# Reshaping a minibinder against a Pseudomonas DUF1652 protein

The target was a DUF1652 domain-containing protein from an unclassified Pseudomonas, or possibly one domain of it: MFLSALELRNIIESSFLPKRCQCTLSPDLSMTVKVFADGETDQIDLLKTGIDAQQLNGCREINELIATLRSDLQNHYTEPGNTQGMRKAL

The starting design was a 91-residue minibinder: SDERLAILATHIILPHAADPNFKEVRVPLPGGLVLDIRRDGDIVTAVVINRKKGKSRRLRFRFPADMSPDEQERLFEILYEEIKKWLRRVN

Predicted structure:
């Protein structure tokens, strides 16, 4: 099924609730996902760039992306010495 | 449209169901809808709530940790059709 940019953004952002998530799409259809730390903070727990949104056309592709992002988010939290998660997340 | 809302809701349900650490989430949707998703072991309960009409639809399904991508696509189609059908009836 074809998804609009707005629908795709809503799906991605909603998949991380209650954590705050910001999903943006550039004109070249490169998608960036930021997942913020809990609480009233702008600290970022995950920053993923360069996601090819052209390939996100069905539930299989979207489920795989979300699972990958969740795995990256969890590994980010568990890395030794990583207090902010910003050393390599960009 | 009811079709687009059903697509949106279903694409939110499945990634949460596939998350092994997931317990419960409440997601606001367009059109005054709220999606409440809860996991208890392998059983996922998704409730679509229409706040404007005071009506809801409960969808309960099994999602074991080893559900294949093909099984997930078939589940997507089932949930999508059920939610779309309900939205058309309520609206």
């Amino acid at each position: 099924m074809f998804l609009s940019a707005l629908e795709l953004r809503n799906i991605i952002e909603s998949s991380f609730l209650p954590k705050r998530c910001q999903c943006t799409l550039s004109p070249d259809l490169s998608m960036t996902v930021k997942v913020f730390a809990d609480g009233e903070t702008d600290q970022i727990d995950l920053l993923k760039t360069g996601i090819d949104a052209q390939q996100l056309n069905g539930c299989r592709e979207i489920n795989e992306l979300i699972a990958t992002l969740r795995s990256d988010l969890q590994n980010h939290y568990t890395e030794p010495g990583n207090t902010q998660g910003m050393r390599k997340a960009l | 449209s009811d079709e687009r809302l059903a697509i949106l809701a279903t694409h939110i349900i499945l990634p949460h169901a596939a998350d092994p650490n997931f317990k419960e989430v409440r997601v606001p949707l367009p059109g005054g809808l709220v999606l409440d998703i809860r996991r208890d072991g392998d059983i996922v309960t998704a409730v679509v709530i229409n706040r404007k009409k005071g009506k809801s639809r409960r969808l309960r399904f099994r999602f074991p940790a080893d559900m294949s991508p093909d099984e997930q696509e078939r589940l997507f189609e089932i949930l999508y059709e059920e939610i779309k059908k309900w939205l058309r009836r309520v609206n």

The site took in the target's N-terminus, a helical stretch from E7 to S15, the loop residue L17, and another helical stretch from C59 to R70. The binder laid its first helix across this surface, met target L17 with its first strand, and faced target C59, R60 and N63 with its second helix.

All structures here were computed, so every effect on binding is a prediction and not a measurement. Each candidate was built on and compared with the best design up to that point, called the template.

## 1. E73A

Binder E73, in the second helix, lay against target C59 and formed a salt bridge with target R60. E73A was predicted to disfavor binding and was dropped. The complex could not be modeled reliably, but losing the charge pair was a plausible cause.

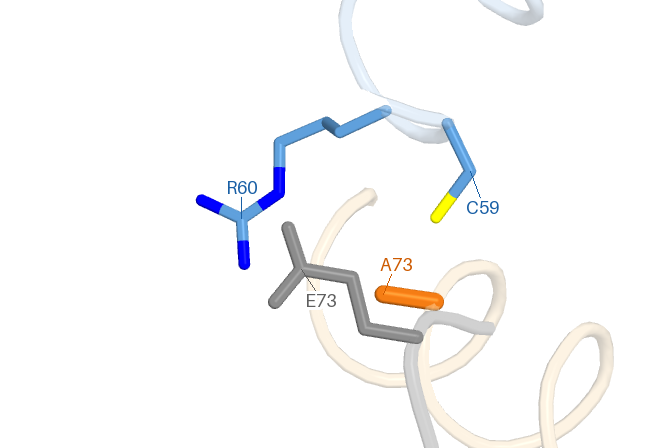
E73A beside target C59 and R60, with the old side chain in gray, the new one in orange and target residues in blue. Throughout, dashed lines are the polar contacts of just the one model drawn; the discussion ignores those that don't recur across predictions.

## 2. I12F

Binder I12, in the first helix, rested on target I11 and S14. Variant I12F behaved as a compromised binder in the predictions and was set aside. No dependable arrangement emerged, though an aromatic ring may have been too bulky for the space isoleucine filled.

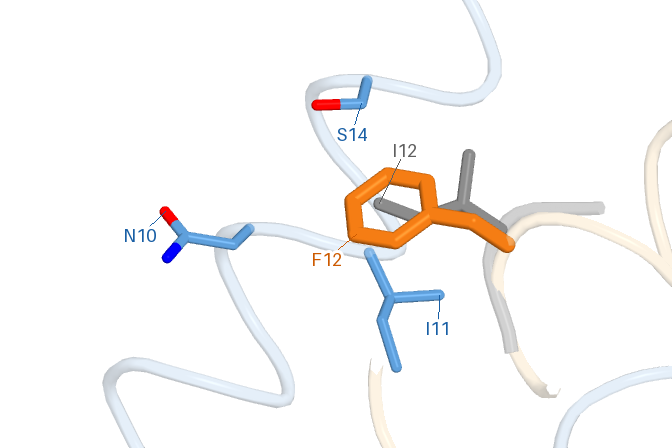
I12F with target N10, I11 and S14.

## 3. I7L+D19N+Y80L

Binder I7, in the first helix, touched target M1, and loop residue D19 formed a salt bridge with target R70. Binder Y80, in the second helix, had no consistent partner. I7L+D19N+Y80L yielded a tighter predicted binder and became the template.

L7 reached target L3 as well as M1, N19 stayed against R70 without the salt bridge, and L80 made no lasting contact. The broader nonpolar contact may have helped, but no substitution could be credited individually.

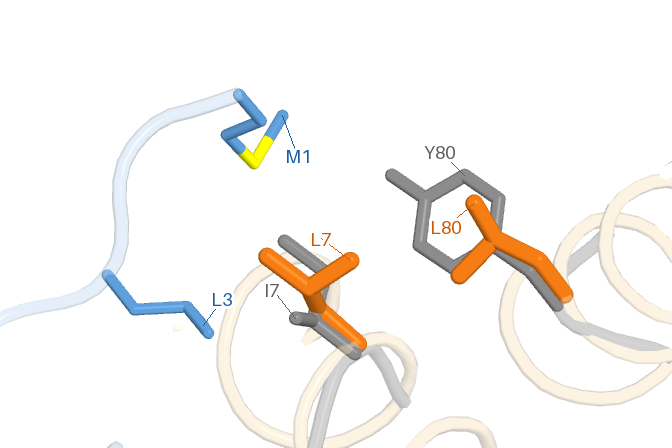
I7L and Y80L with target M1 and L3.

## 4. L7V+H16L+E73Q

Binder L7 covered target M1 and L3, while E73 met target C59 and R60. Binder H16, in the first helix, hydrogen-bonded to the backbone of target S14 and leaned on S15. After L7V+H16L+E73Q, the binder was predicted to hold the target far more loosely, so the template stood.

There was no trustworthy complex to inspect. Leucine's side chain cannot form hydrogen bonds, glutamine has no charge and valine is shorter than leucine, so several losses may have added up.

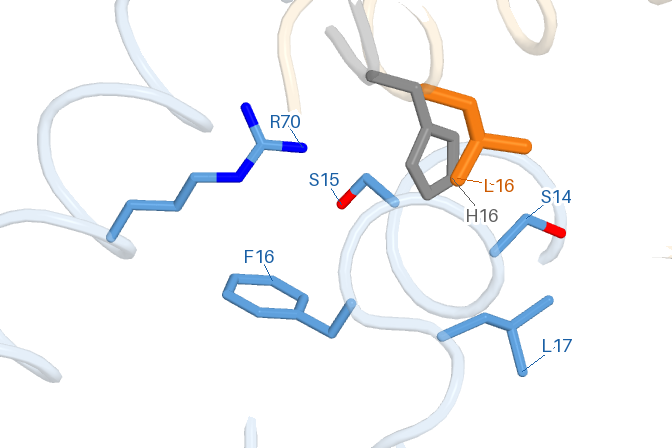
H16L with target S14, S15, F16, L17 and R70.

## 5. S56P

Binder S56, in the fourth strand, made no regular contact with the target. S56P had a neutral influence on predicted binding and was not kept. P56 also found no partner. The binder sat differently on the target, a shift that the contacts did not explain.

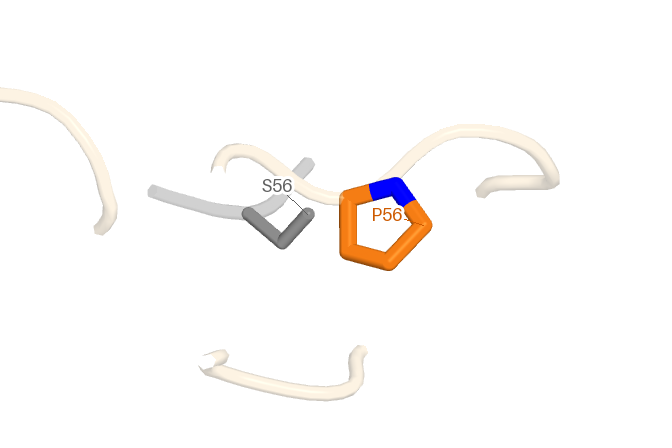
S56P, with the old binder laid onto the new pose and no target residue close enough to draw.

## 6. T10A

Binder T10 lay in the first helix without consistently touching the target. Variant T10A behaved as an improved binder in the predictions and became the template.

A10 made no lasting contact either, but binder L14, one turn along, now met target C59. Alanine favors helices more than threonine does, so the benefit may have come indirectly from a better-settled helix.

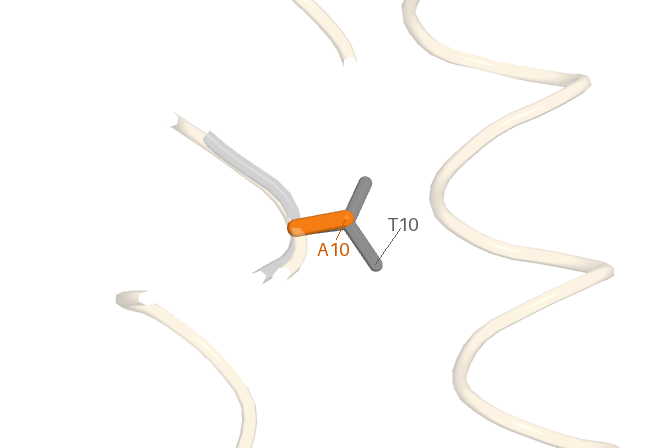
T10A, with no target residue close enough to draw.

## 7. H11Y+H16Y+F76R

Binder H11, in the first helix, nestled among target L3, I11, G58 and C59. Binder H16 bonded to the target S14 backbone, and F76, in the second helix, touched target C59. H11Y+H16Y+F76R yielded a far looser predicted binder and was discarded.

Y11 touched target I11 and I62, Y16 met S14 without the hydrogen bond, and R76 had no stable partner. Binder D70, Q72 and E73 also lost their respective links to target R60, N63 and C59, suggesting that the second helix had been unseated.

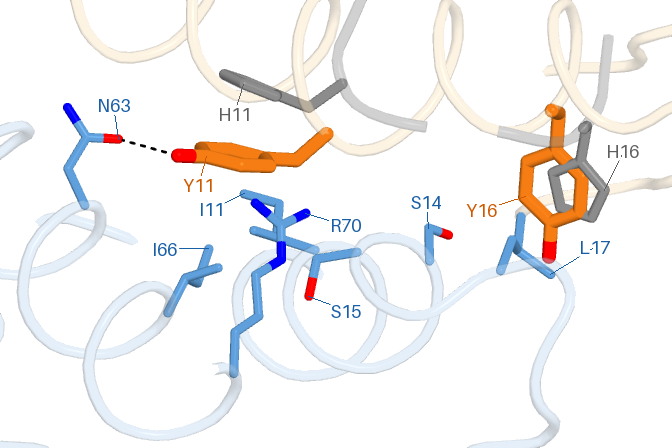
H11Y and H16Y, with the old binder laid onto the new pose, among target residues including I11, S14, S15 and I66.

## 8. H11Y+H16N+E73D

Binder H11 contacted target L3, I11, G58 and C59, H16 engaged target S14 and S15, and E73 met target C59 and R60. After H11Y+H16N+E73D, the binder was expected to hold on far more loosely, and the template was retained.

Y11 kept the histidine's partners and added target I62, while D73 kept only the salt bridge. N16 merely grazed target S14, S15 and R70. The lost backbone hydrogen bond was one possible cause, though this candidate could not separate the three effects.

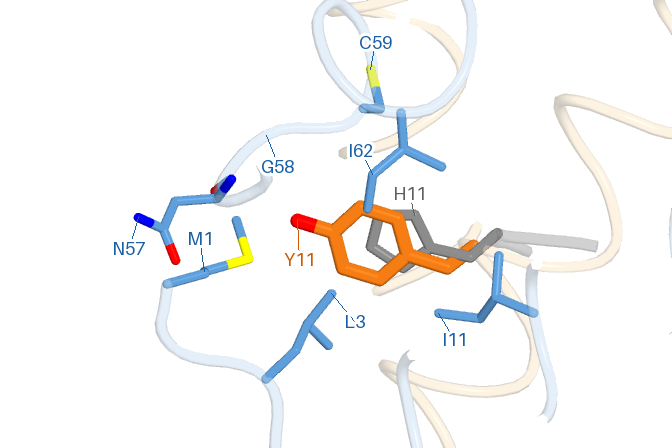
H11Y among target residues including L3, I11, G58, C59 and I62.

## 9. H16N

Binder H16 hydrogen-bonded to the target S14 backbone and lay against S15. On its own, H16N was predicted to disfavor binding strongly and was rejected.

N16 only brushed those serines. Other contacts rearranged too: binder I12 left target S14, and binder V27 moved from target L17 to S14. Asparagine is polar but probably lacked the reach to replace histidine. This substitution alone could have accounted for a loss like that of candidate 8.

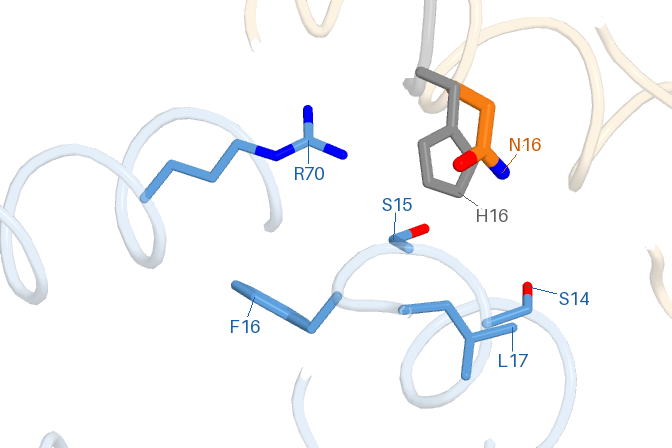
H16N with target S14, S15, F16, L17 and R70.

## 10. R26K

Binder R26, in the first strand, made glancing contact with target L17. Variant R26K was computed to be equivalent to the template and was not adopted. K26 kept the positive charge and was just as peripheral. Binder Q72 lost its hydrogen bond to target N63, apparently at little cost.

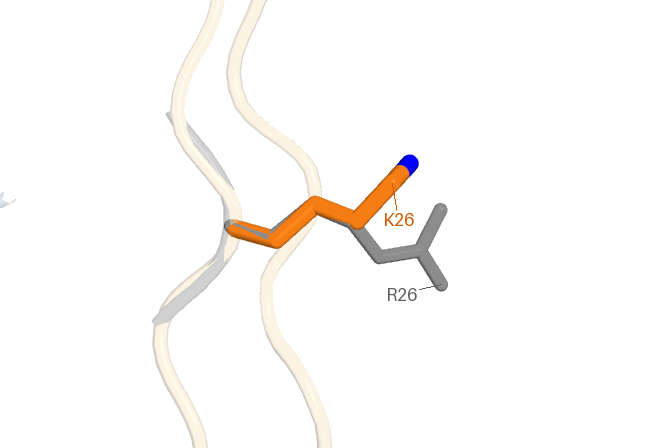
R26K, with no target residue near enough to show.

## 11. R4Y+L8F+F76Y

In the binder's first helix, R4 touched target M1, hydrogen-bonded to the F2 backbone and formed a salt bridge with E7. Binder L8 rested on target N10 and I11, and binder F76 on target C59. R4Y+L8F+F76Y yielded a far looser predicted binder and was abandoned.

The binder could not be placed with confidence. The loss of arginine's charge, crowding at position 8 or the added hydroxyl at 76 could each have contributed.

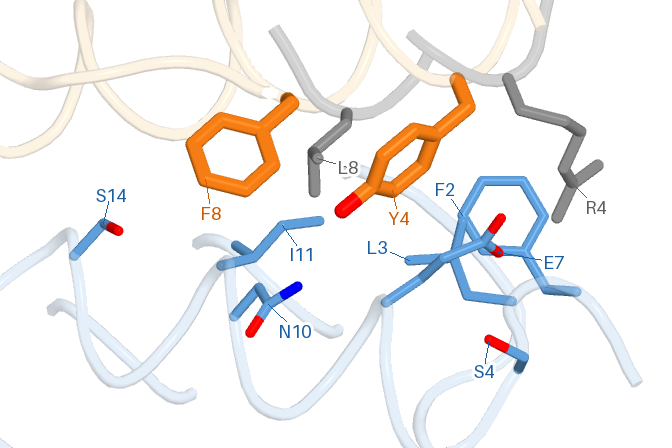
R4Y and L8F with target residues including F2, E7, N10 and I11.

## 12. P15A

Binder P15, late in the first helix, lay against target I66, and its backbone hydrogen-bonded to target R70. After P15A, the binder was predicted to hold the target more tightly, and this candidate became the template.

A15 kept the backbone bond but not the I66 contact. Binder L8 gained target E7, while binder H11 and Q72 lost target G58 and N63, respectively. These contacts did not readily explain the gain, but removing a proline may have relieved strain in the helix.

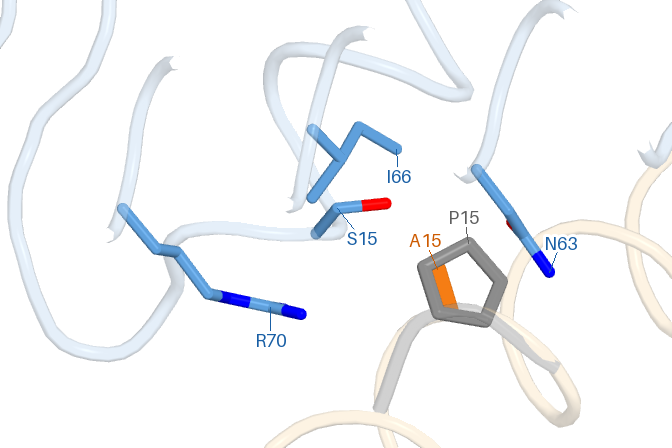
P15A with target S15, N63, I66 and R70.

## 13. P30N

Binder P30, in the first strand, only skimmed target N10. P30N had a neutral influence on computed binding, leaving the template unchanged. N30 made no persistent contact, suggesting that the original touch had contributed little.

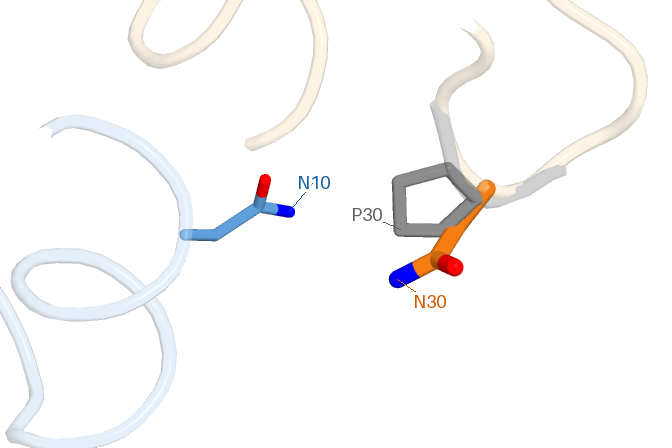
P30N with target N10.

## 14. N19H

Binder N19, in the loop after the first helix, rested against target R70. Variant N19H behaved like the template in the predictions and was not carried forward. H19 rested there too, as aspartate and asparagine had, so this contact seemed to accept several polar side chains.

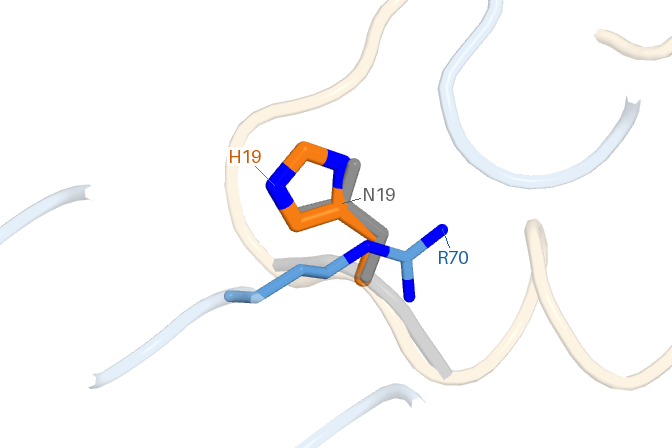
N19H with target R70.

## 15. L7I

Binder L7 contacted target M1 and L3. L7I, a return to the starting residue, yielded a predicted binder equivalent to the template, and leucine stayed. I7 touched only M1. The L3 contact therefore seemed dispensable here, which weakened it as an explanation for the gain in candidate 3.

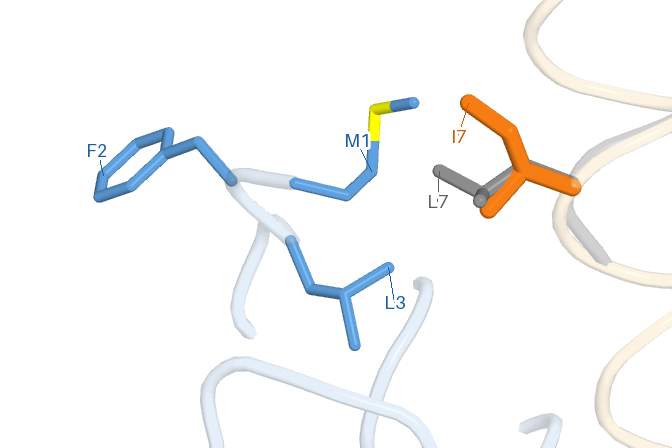
L7I with target M1, F2 and L3.

## 16. L8D+I12V+L14Y

Along the binder's first helix, L8 met target E7 and I11, I12 met target I11 and S14, and L14 met target C59 and N63. After L8D+I12V+L14Y, the predicted hold on the target was far looser, and the template remained.

No reliable structure was available to explain this. Aspartate would put a negative charge beside acidic E7 and nonpolar I11, while the size changes at 12 and 14 may also have spoiled the fit.

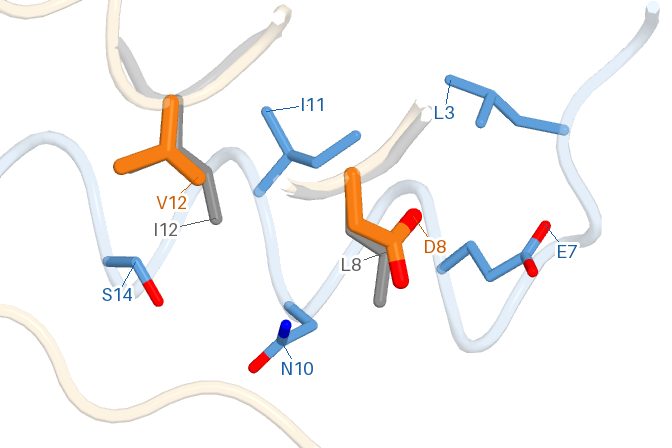
I12V and L8D with target L3, E7, N10, I11 and S14.

## 17. R26Y

Binder R26 scarcely reached target L17 from the first strand. R26Y was predicted to have a neutral influence on binding and was not kept. Y26 made the same faint contact. Arginine, lysine and tyrosine all fared alike, probably because this side chain lay at the fringe of the interface.

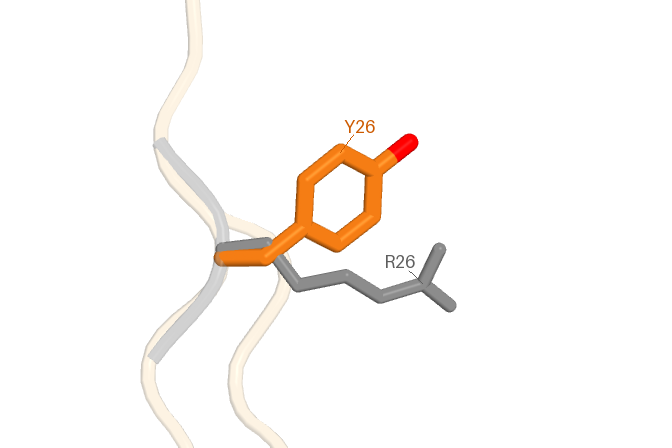
R26Y, with no target residue near enough to show.

## 18. L14V+H16N+R60E

Binder L14 touched target C59 and N63, and binder H16 engaged target S14 and S15. The binder's own R60, in the fourth strand, had no regular target partner. Variant L14V+H16N+R60E behaved as a compromised binder in the predictions and was dropped.

V14 kept only C59, N16 lacked the backbone hydrogen bond, and E60 found no partner. Binder I12 again left target S14, and binder V27 left target L17. The resemblance to candidate 9 pointed to H16N as a likely contributor.

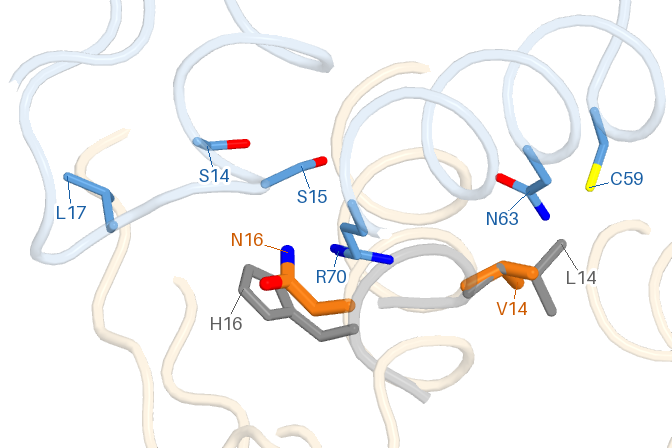
H16N and L14V with target S14, S15, L17, C59, N63 and R70.

## The best design and what the target favors

The best design was candidate 12, which carried I7L+T10A+P15A+D19N+Y80L: SDERLALLAAHIILAHAANPNFKEVRVPLPGGLVLDIRRDGDIVTAVVINRKKGKSRRLRFRFPADMSPDEQERLFEILLEEIKKWLRRVN

It was predicted to bind far better than the starting design, and its interface was modeled with confidence. In this complex, binder L80 also reached target M1.

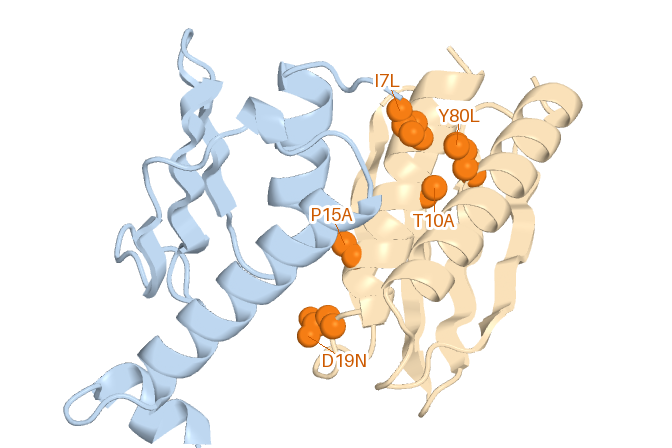
The whole final complex, with the target in pale blue, the binder in pale orange and side chains that differ from the start as orange spheres.

The predictions favored an interface carried by the binder's first helix. It presented aliphatic side chains at 7 for target M1 and L3, at 8 and 12 for target I11, and at 14 for target C59 and N63. Alanine was preferred to threonine at 10 and to proline at 15, possibly through helix stability. The clearest side-chain preference was for histidine at 16, bonded to the target S14 backbone. Binder R4, paired with target E7, and binder H11, against target I11 and C59, also persisted, although their replacements were tested only in combinations.

Outside that helix, the favored design offered acidic D70 and E73 to target R60, aromatic F76 to target C59, and nonpolar V25 and V27 to target L17. Of these, only E73 was changed on its own. Binder positions 19, 26, 30 and 56 tolerated the single substitutions tried without benefiting from them.

The predictions argued against giving up H16, trimming E73 to alanine or placing a bulky ring at 12. With less certainty, because the evidence came from combinations, they also discouraged an acidic or aromatic residue at 8, loss of the positive charge at 4, and a more polar side chain at 76.